The starting design is a nanobody directed against an MBL fold hydrolase from Thermoproteaceae. The structures and binding effects described here are all predictions, with no measurements behind them.

Target sequence: MEVYIIKGMSNSYLTSDGVLIDAGAKADNVIKTTKEHGIGIKYLFITHYHIDHIRYAWSIAKAFNCRVVASIPESAIIEGREKPRNAGLLQSLFSSMVRVKSVNVDIKVNDGEAIEGYRAVYAPGHTPGSTAYLKGDLLFSGDAVVERGGKPALPPRMFTLDVGKATESFNKLLSLRPRTIYPGHGSPISLGT

Starting nanobody: DVQLVESGGGLVQAGGSLRLSCAASGFTIIDYLMYWGRQAPGKGREWVSGIGGPRGNTAYASSVKGRFTISRDNAKNTLYLQMNNLKPEDTALYYCARIDYKRWYSDDATYWGQGTQVTVSS

Co-folded model of the target and the binder:
Amino acid sequence: MEVYIIKGMSNSYLTSDGVLIDAGAKADNVIKTTKEHGIGIKYLFITHYHIDHIRYAWSIAKAFNCRVVASIPESAIIEGREKPRNAGLLQSLFSSMVRVKSVNVDIKVNDGEAIEGYRAVYAPGHTPGSTAYLKGDLLFSGDAVVERGGKPALPPRMFTLDVGKATESFNKLLSLRPRTIYPGHGSPISLGT
Amino acid sequence: DVQLVESGGGLVQAGGSLRLSCAASGFTIIDYLMYWGRQAPGKGREWVSGIGGPRGNTAYASSVKGRFTISRDNAKNTLYLQMNNLKPEDTALYYCARIDYKRWYSDDATYWGQGTQVTVSS
Repeated sequence: MEVYIIKGMSNSYLTSDGVLIDAGAKADNVIKTTKEHGIGIKYLFITHYHIDHIRYAWSIAKAFNCRVVASIPESAIIEGREKPRNAGLLQSLFSSMVRVKSVNVDIKVNDGEAIEGYRAVYAPGHTPGSTAYLKGDLLFSGDAVVERGGKPALPPRMFTLDVGKATESFNKLLSLRPRTIYPGHGSPISLGT
Repeated sequence: DVQLVESGGGLVQAGGSLRLSCAASGFTIIDYLMYWGRQAPGKGREWVSGIGGPRGNTAYASSVKGRFTISRDNAKNTLYLQMNNLKPEDTALYYCARIDYKRWYSDDATYWGQGTQVTVSS
């Protein structure tokens, strides 16, 4: 399976089987990448509600008429039915700089539920419902695991709701022994095997 | 070398005003996200207000919204915090910070000043 990184406010990952993970990349760049590789988008998977991961979700969903997938706990904020109570500096500043149009979540997943072979693995802490998606040995971690110095790392404490839970989730995700981690920020991390 | 130097703190009566300054050197503040944070005795750090982007968009913590105003003077490479209607709960060490938003996910992406003490008496 091929995975293409599309840079933006956060990383978006386009998979050769027609999944886009997170919407930090502009719709025009996503369209360009799909045309370059002959790939359609059937699903948009969202790891968490931070603005840098959902900014272009509405425009991408509209452009591809794709189904939006997110965890049950994240969905109310993604759909714009609720606002985060403990927004950090970055989310507050981004919300003042950009308008983010809410998107419906077509499929609200439970922990362990799989869509197209992508298993939702709840990884709370960074946000209450932060979720990674595991396809085979490939882990799309959002910000539950980021890349620092070529290695898996926690996101900055300043922007993490619950550092204790985020640390537990980080360890949980690494215990899955993925061969490759595709983080929300930084470069993909190869762990071998 | 990157430097952030805060000034303008002091002792003030409740209801009073102070203006904090943060002189930046070694980088251009318009290219970064800049913010004020504070730390009260025995408490963790909390953010107060941020400013970023070419248009200078701003954000405020709910506890200070309507009372504090962040601004920047790009020609002087200086960040400001105008604090009005000060309350005893605003007592804290106030520091300015720079965030490289391309690396915000790293613990070393944020550069902090030393801070300036603000004490609000009843």

The nanobody sits across a largely hydrophobic target helix and the loops beside it. Along the helix, binder Leu33 rests on Leu93, Trp47 on Gly88 and Leu89, and Ala59 on Ser92 and Leu93. Binder Asn57 hydrogen-bonds to the Ser96 backbone and touches Met97, while Tyr35 spans target Leu89 and Met158. From the nanobody's CDR3 loop, Ile99 meets Phe159, Tyr105 meets His185, and Trp104 lies among Asp52, Leu90, Phe159 and His185.

## Round 1: Y35W+A59L

Y35W+A59L is predicted to impair binding, so the starting design remains the current lead. Both mutations enlarge side chains facing the target helix, and the variant cannot be placed reliably. Crowding is plausible, but neither mutation can be blamed individually.

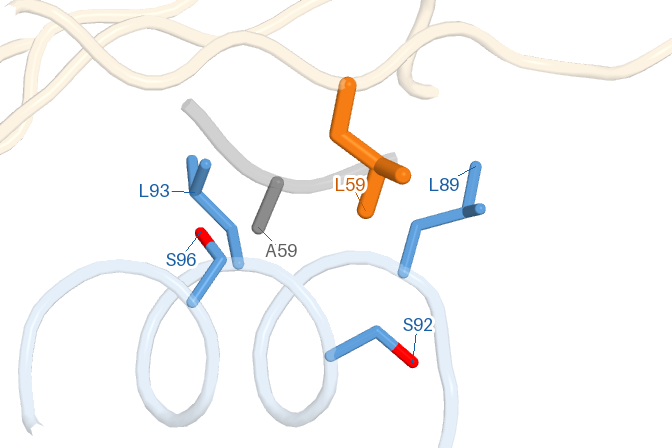
A59L beside target Leu89, Ser92, Leu93 and Ser96, with the old side chain gray, the new one orange and target residues blue. Here and below, any dashes link polar atoms that lie close in one sampled model; the description keeps to bonds found in a majority of the models.

## Round 2: A59N

A59N is predicted to boost binding greatly and is carried forward. Alanine offers the helix only a methyl group, whereas asparagine hydrogen-bonds to the backbone of target Leu89 and lies against Leu89 and Leu93. That bond probably helps anchor CDR2. The nanobody also shifts: its Leu33 and Trp47 reach Leu90, Trp47 trades Gly88 for Leu93, and Tyr35 leaves Leu89 and Met158.

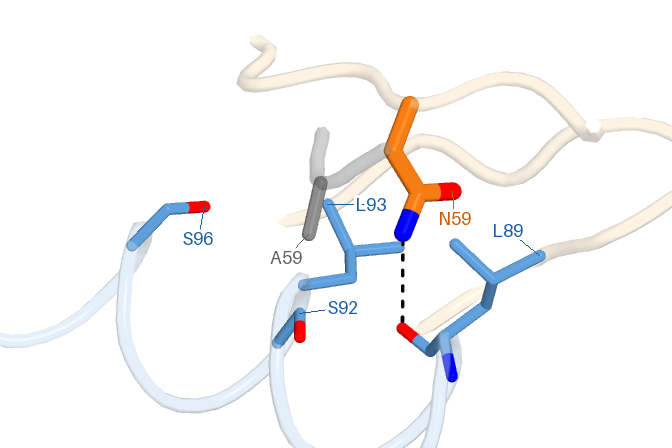
A59N beside target Leu89, Ser92, Leu93 and Ser96.

## Round 3: Y105S

Y105S is predicted to be very harmful. In the current lead, binder Tyr105 lies against target Pro156 and His185, and its backbone hydrogen-bonds to Arg148. The serine variant has no dependable placement. Serine could still offer the backbone bond, which suggests that the missing ring matters.

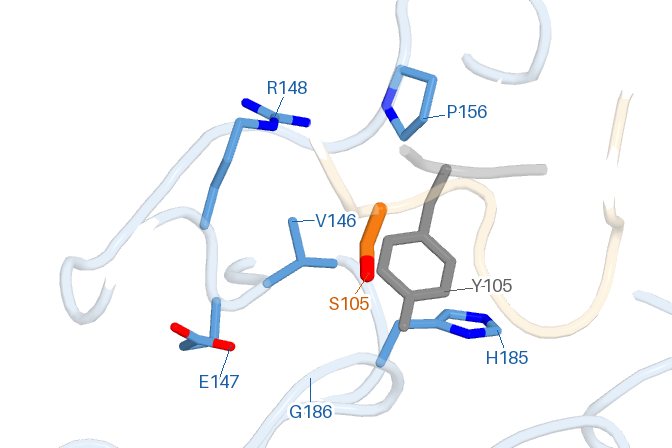
Y105S among target Val146, Arg148, Pro156 and His185.

## Round 4: L33I

L33I is predicted to diminish binding and is set aside. Either side chain at this CDR1 position touches target Leu90, Leu93, Phe94 and Met97. The difference appears in CDR2, where binder Asn57 loses its Ser96 hydrogen bond and Met97 contact, and the backbone of binder Gly52 bonds to Ser96 instead. Isoleucine branches closer to the backbone and may nudge the neighbouring loop.

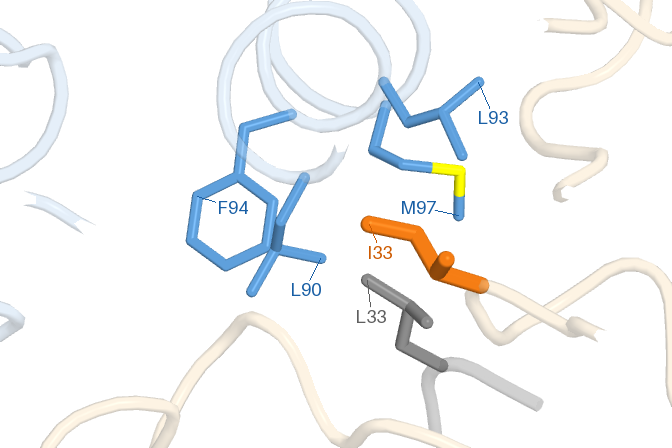
L33I facing target Leu90, Leu93, Phe94 and Met97.

## Round 5: K102G

K102G is predicted to impair binding severely. Binder Lys102 has no lasting contact with the target, yet the variant's position becomes uncertain, so contacts do not explain the result. Glycine may make CDR3 too flexible to hold its shape.

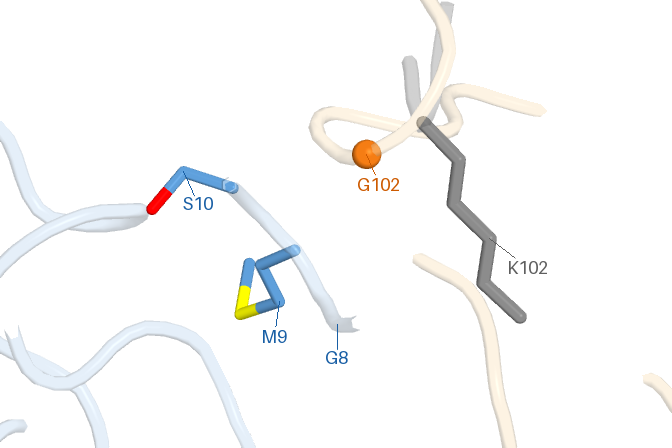
K102G near target Gly8, Met9 and Ser10.

## Round 6: I99F

I99F is predicted to improve binding and joins A59N in the current lead. Binder Ile99 by now touches only target Leu90. Phenylalanine keeps that contact and extends to Phe159, so its larger ring appears to bridge the hydrophobic surfaces of helix and loop.

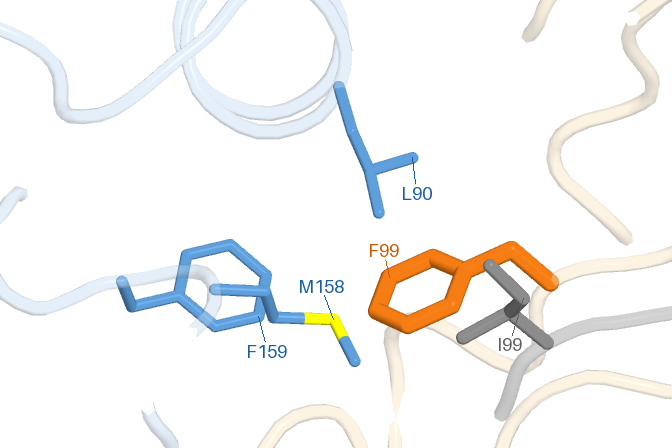
I99F with target Leu90, Met158 and Phe159.

## Round 7: L33F

L33F is predicted to diminish binding sharply. Binder Leu33 nestles among target Leu90, Leu93, Phe94 and Met97, but no convincing arrangement emerges with phenylalanine. The ring is suitably hydrophobic, though probably too bulky and rigid for this space.

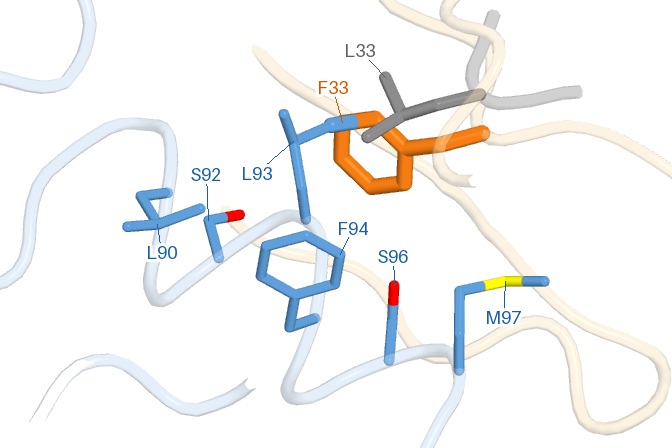
L33F facing target Leu90, Leu93, Phe94 and Met97.

## Round 8: L33R

At the same position, L33R is predicted to be highly harmful, and Leu33 stays. The variant cannot be seated on the target with confidence. Filling leucine's place would bury a long, charged side chain among nonpolar helix residues, which is likely to be costly.

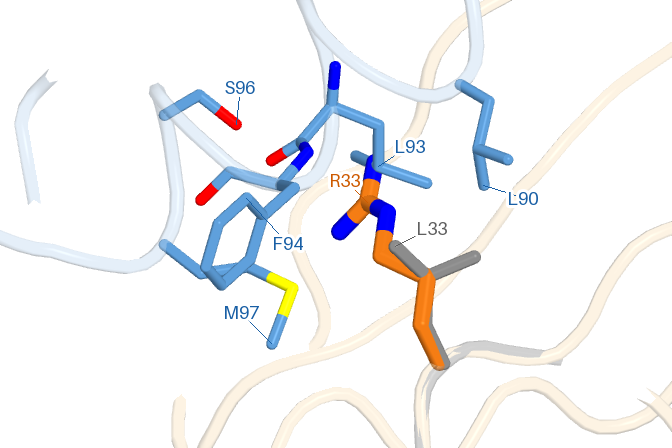
L33R laid onto the earlier design's pose, with target Leu90, Leu93, Phe94 and Met97.

## Round 9: N59V

N59V is predicted to impair binding substantially. Valine touches target Leu89, Ser92 and Leu93, but its side chain cannot make asparagine's hydrogen bond to the Leu89 backbone. Elsewhere, binder Trp47 loses Leu93 and Tyr105 gains Pro155. Broader packing seems a poor substitute for a directional bond here.

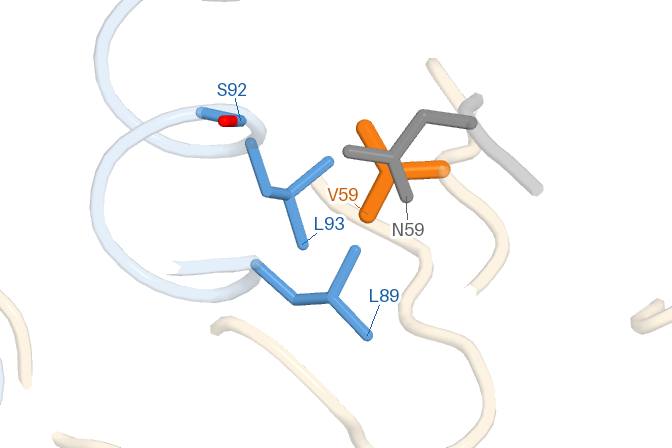
N59V beside target Leu89, Ser92 and Leu93.

## Round 10: Y35R

Y35R, in CDR1, is predicted to be very harmful. Binder Tyr35 only grazes target Leu90, and arginine meets it more fully. However, binder Leu33 loses Leu90, and Trp47 loses Leu89 and Leu90. The charged side chain apparently disrupts its neighbours' hydrophobic packing.

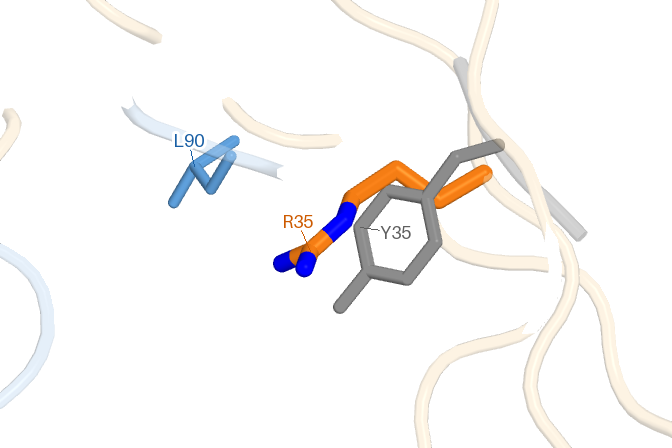
Y35R next to target Leu90.

## Round 11: N59F

N59F is predicted to diminish binding greatly, so Asn59 is retained. Phenylalanine has no side-chain donor for the target's Leu89 backbone, and the variant's placement is unreliable. As with valine, the missing hydrogen bond is a likely cause, perhaps compounded by bulk.

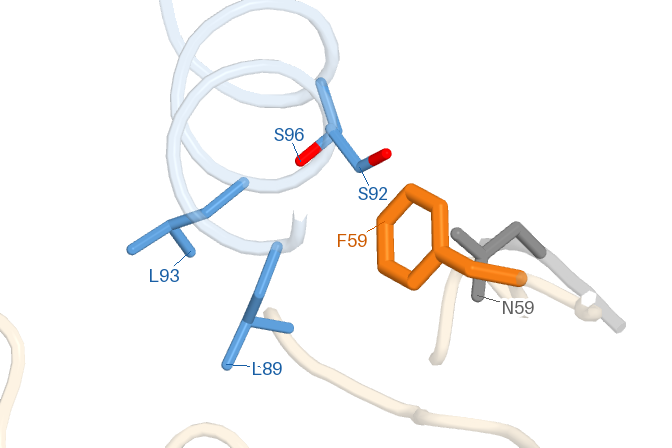
N59F beside target Leu89, Ser92, Leu93 and Ser96.

## Round 12: W104V

W104V is predicted to be harmless, with no clear gain, and the current lead is unchanged. Binder Trp104 hydrogen-bonds to target Asp52 and also touches Phe94, Phe159 and His185. Valine keeps only Phe159 and His185, but its backbone forms a hydrogen bond to His185. That bond may offset the losses, and a large ring appears optional here.

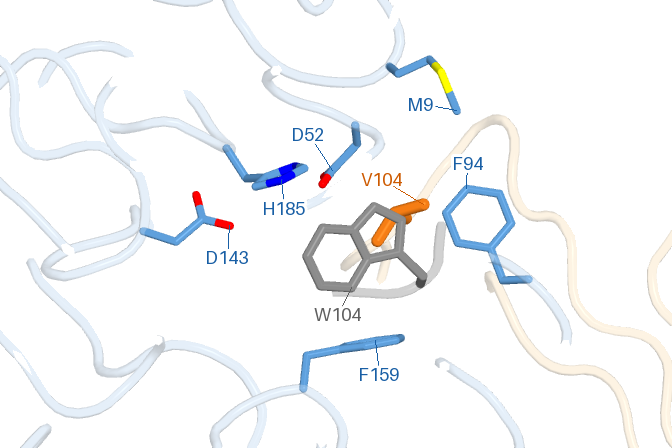
W104V among target Asp52, Phe94, Phe159 and His185.

## Round 13: L33I+W104H

L33I+W104H is predicted to be helpful, and both mutations enter the current lead. Binder Ile33 keeps leucine's helix contacts. His104 preserves the hydrogen bond to target Asp52 and the packing against Asp52, Phe94 and Phe159, but gives up His185. Binder Tyr105 gains Pro155.

A smaller, more polar ring may suit the surroundings of Asp52. Still, W104H is not tested alone, and the unfavourable prediction for L33I in round 4 predates I99F, so the credit belongs to the pair.

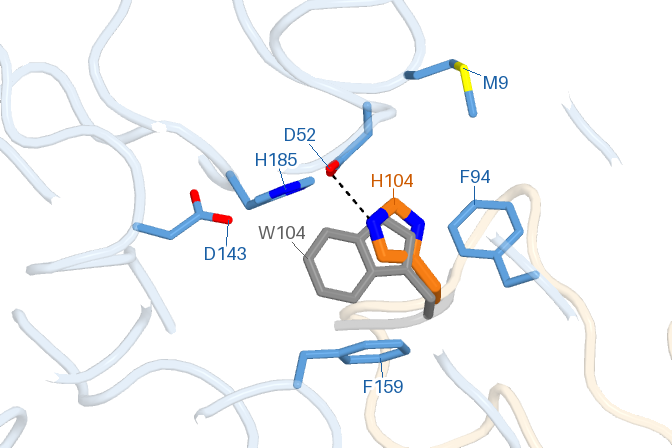
W104H among target Asp52, Phe94, Phe159 and His185.

## Round 14: I51V+Y105P

I51V+Y105P is predicted to impair binding severely. Binder position 51 only brushes target Leu93 with either residue. Tyr105 now hydrogen-bonds to target His126 and Asp143 and lies against Asp143, Val146, Pro155, Pro156 and His185. Proline touches just Phe159 and His185, and neighbouring His104 loses Asp52 and Phe159. These losses suggest that proline distorts CDR3, although a contribution from I51V cannot be excluded.

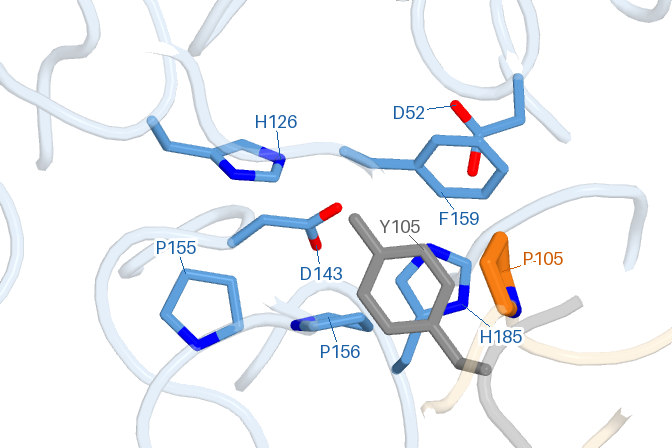
Y105P with target Asp52, His126, Asp143, Pro156, Phe159 and His185.

## Round 15: Y105N

Y105N is predicted to diminish binding, and Tyr105 stays. Asparagine retains target Val146 and His185 and bonds to Arg148 through its backbone, but loses the prolines and the hydrogen bonds to His126 and Asp143. It is probably too short to replace tyrosine. Binder His104 gains His185, and binder Arg55 moves away from the similarly charged target Arg99, evidently without making up the difference.

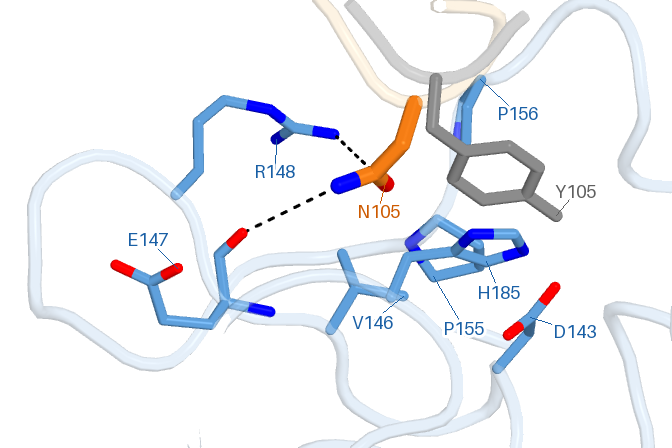
Y105N among target Asp143, Val146, Arg148, Pro155, Pro156 and His185.

## The final design and what the target wants

The best design overall comes from round 13 and carries L33I+A59N+I99F+W104H. Together these mutations are predicted to improve binding greatly over the start, and the interface is modelled with confidence.

Final nanobody: DVQLVESGGGLVQAGGSLRLSCAASGFTIIDYIMYWGRQAPGKGREWVSGIGGPRGNTNYASSVKGRFTISRDNAKNTLYLQMNNLKPEDTALYYCARFDYKRHYSDDATYWGQGTQVTVSS

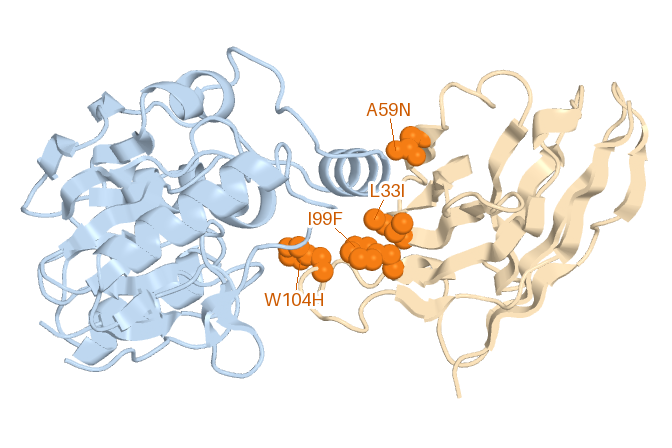
The final complex, with the target pale blue, the binder pale orange and side chains that differ from the start as orange spheres.

Along the target helix, the predictions favour hydrophobic packing secured by hydrogen bonds to the backbone. Binder position 33 suits a medium aliphatic side chain, either leucine or, alongside Phe99 and His104, isoleucine. Trp47 covers target Leu89, Leu90 and Leu93, Tyr101 covers Phe94 and Met97, and the ring of Phe99 links Leu90 to Phe159. Asn59, bonded to the Leu89 backbone, is strongly preferred, and Asn57 makes a similar bond to Ser96.

At the target's loops, the predictions favour tyrosine at binder position 105, where it supplies both a ring and hydrogen bonds. Position 104 is more tolerant, accepting tryptophan, valine or histidine. Binder Asp107 forms a salt bridge with target Arg148, while binder Arg55 remains near target Arg99 and may be repelled by it; neither position is tested directly.

The predictions argue against arginine at binder positions 33 and 35, a bulky ring at 33, nonpolar replacements for Asn59, glycine at 102 and shorter side chains at 105.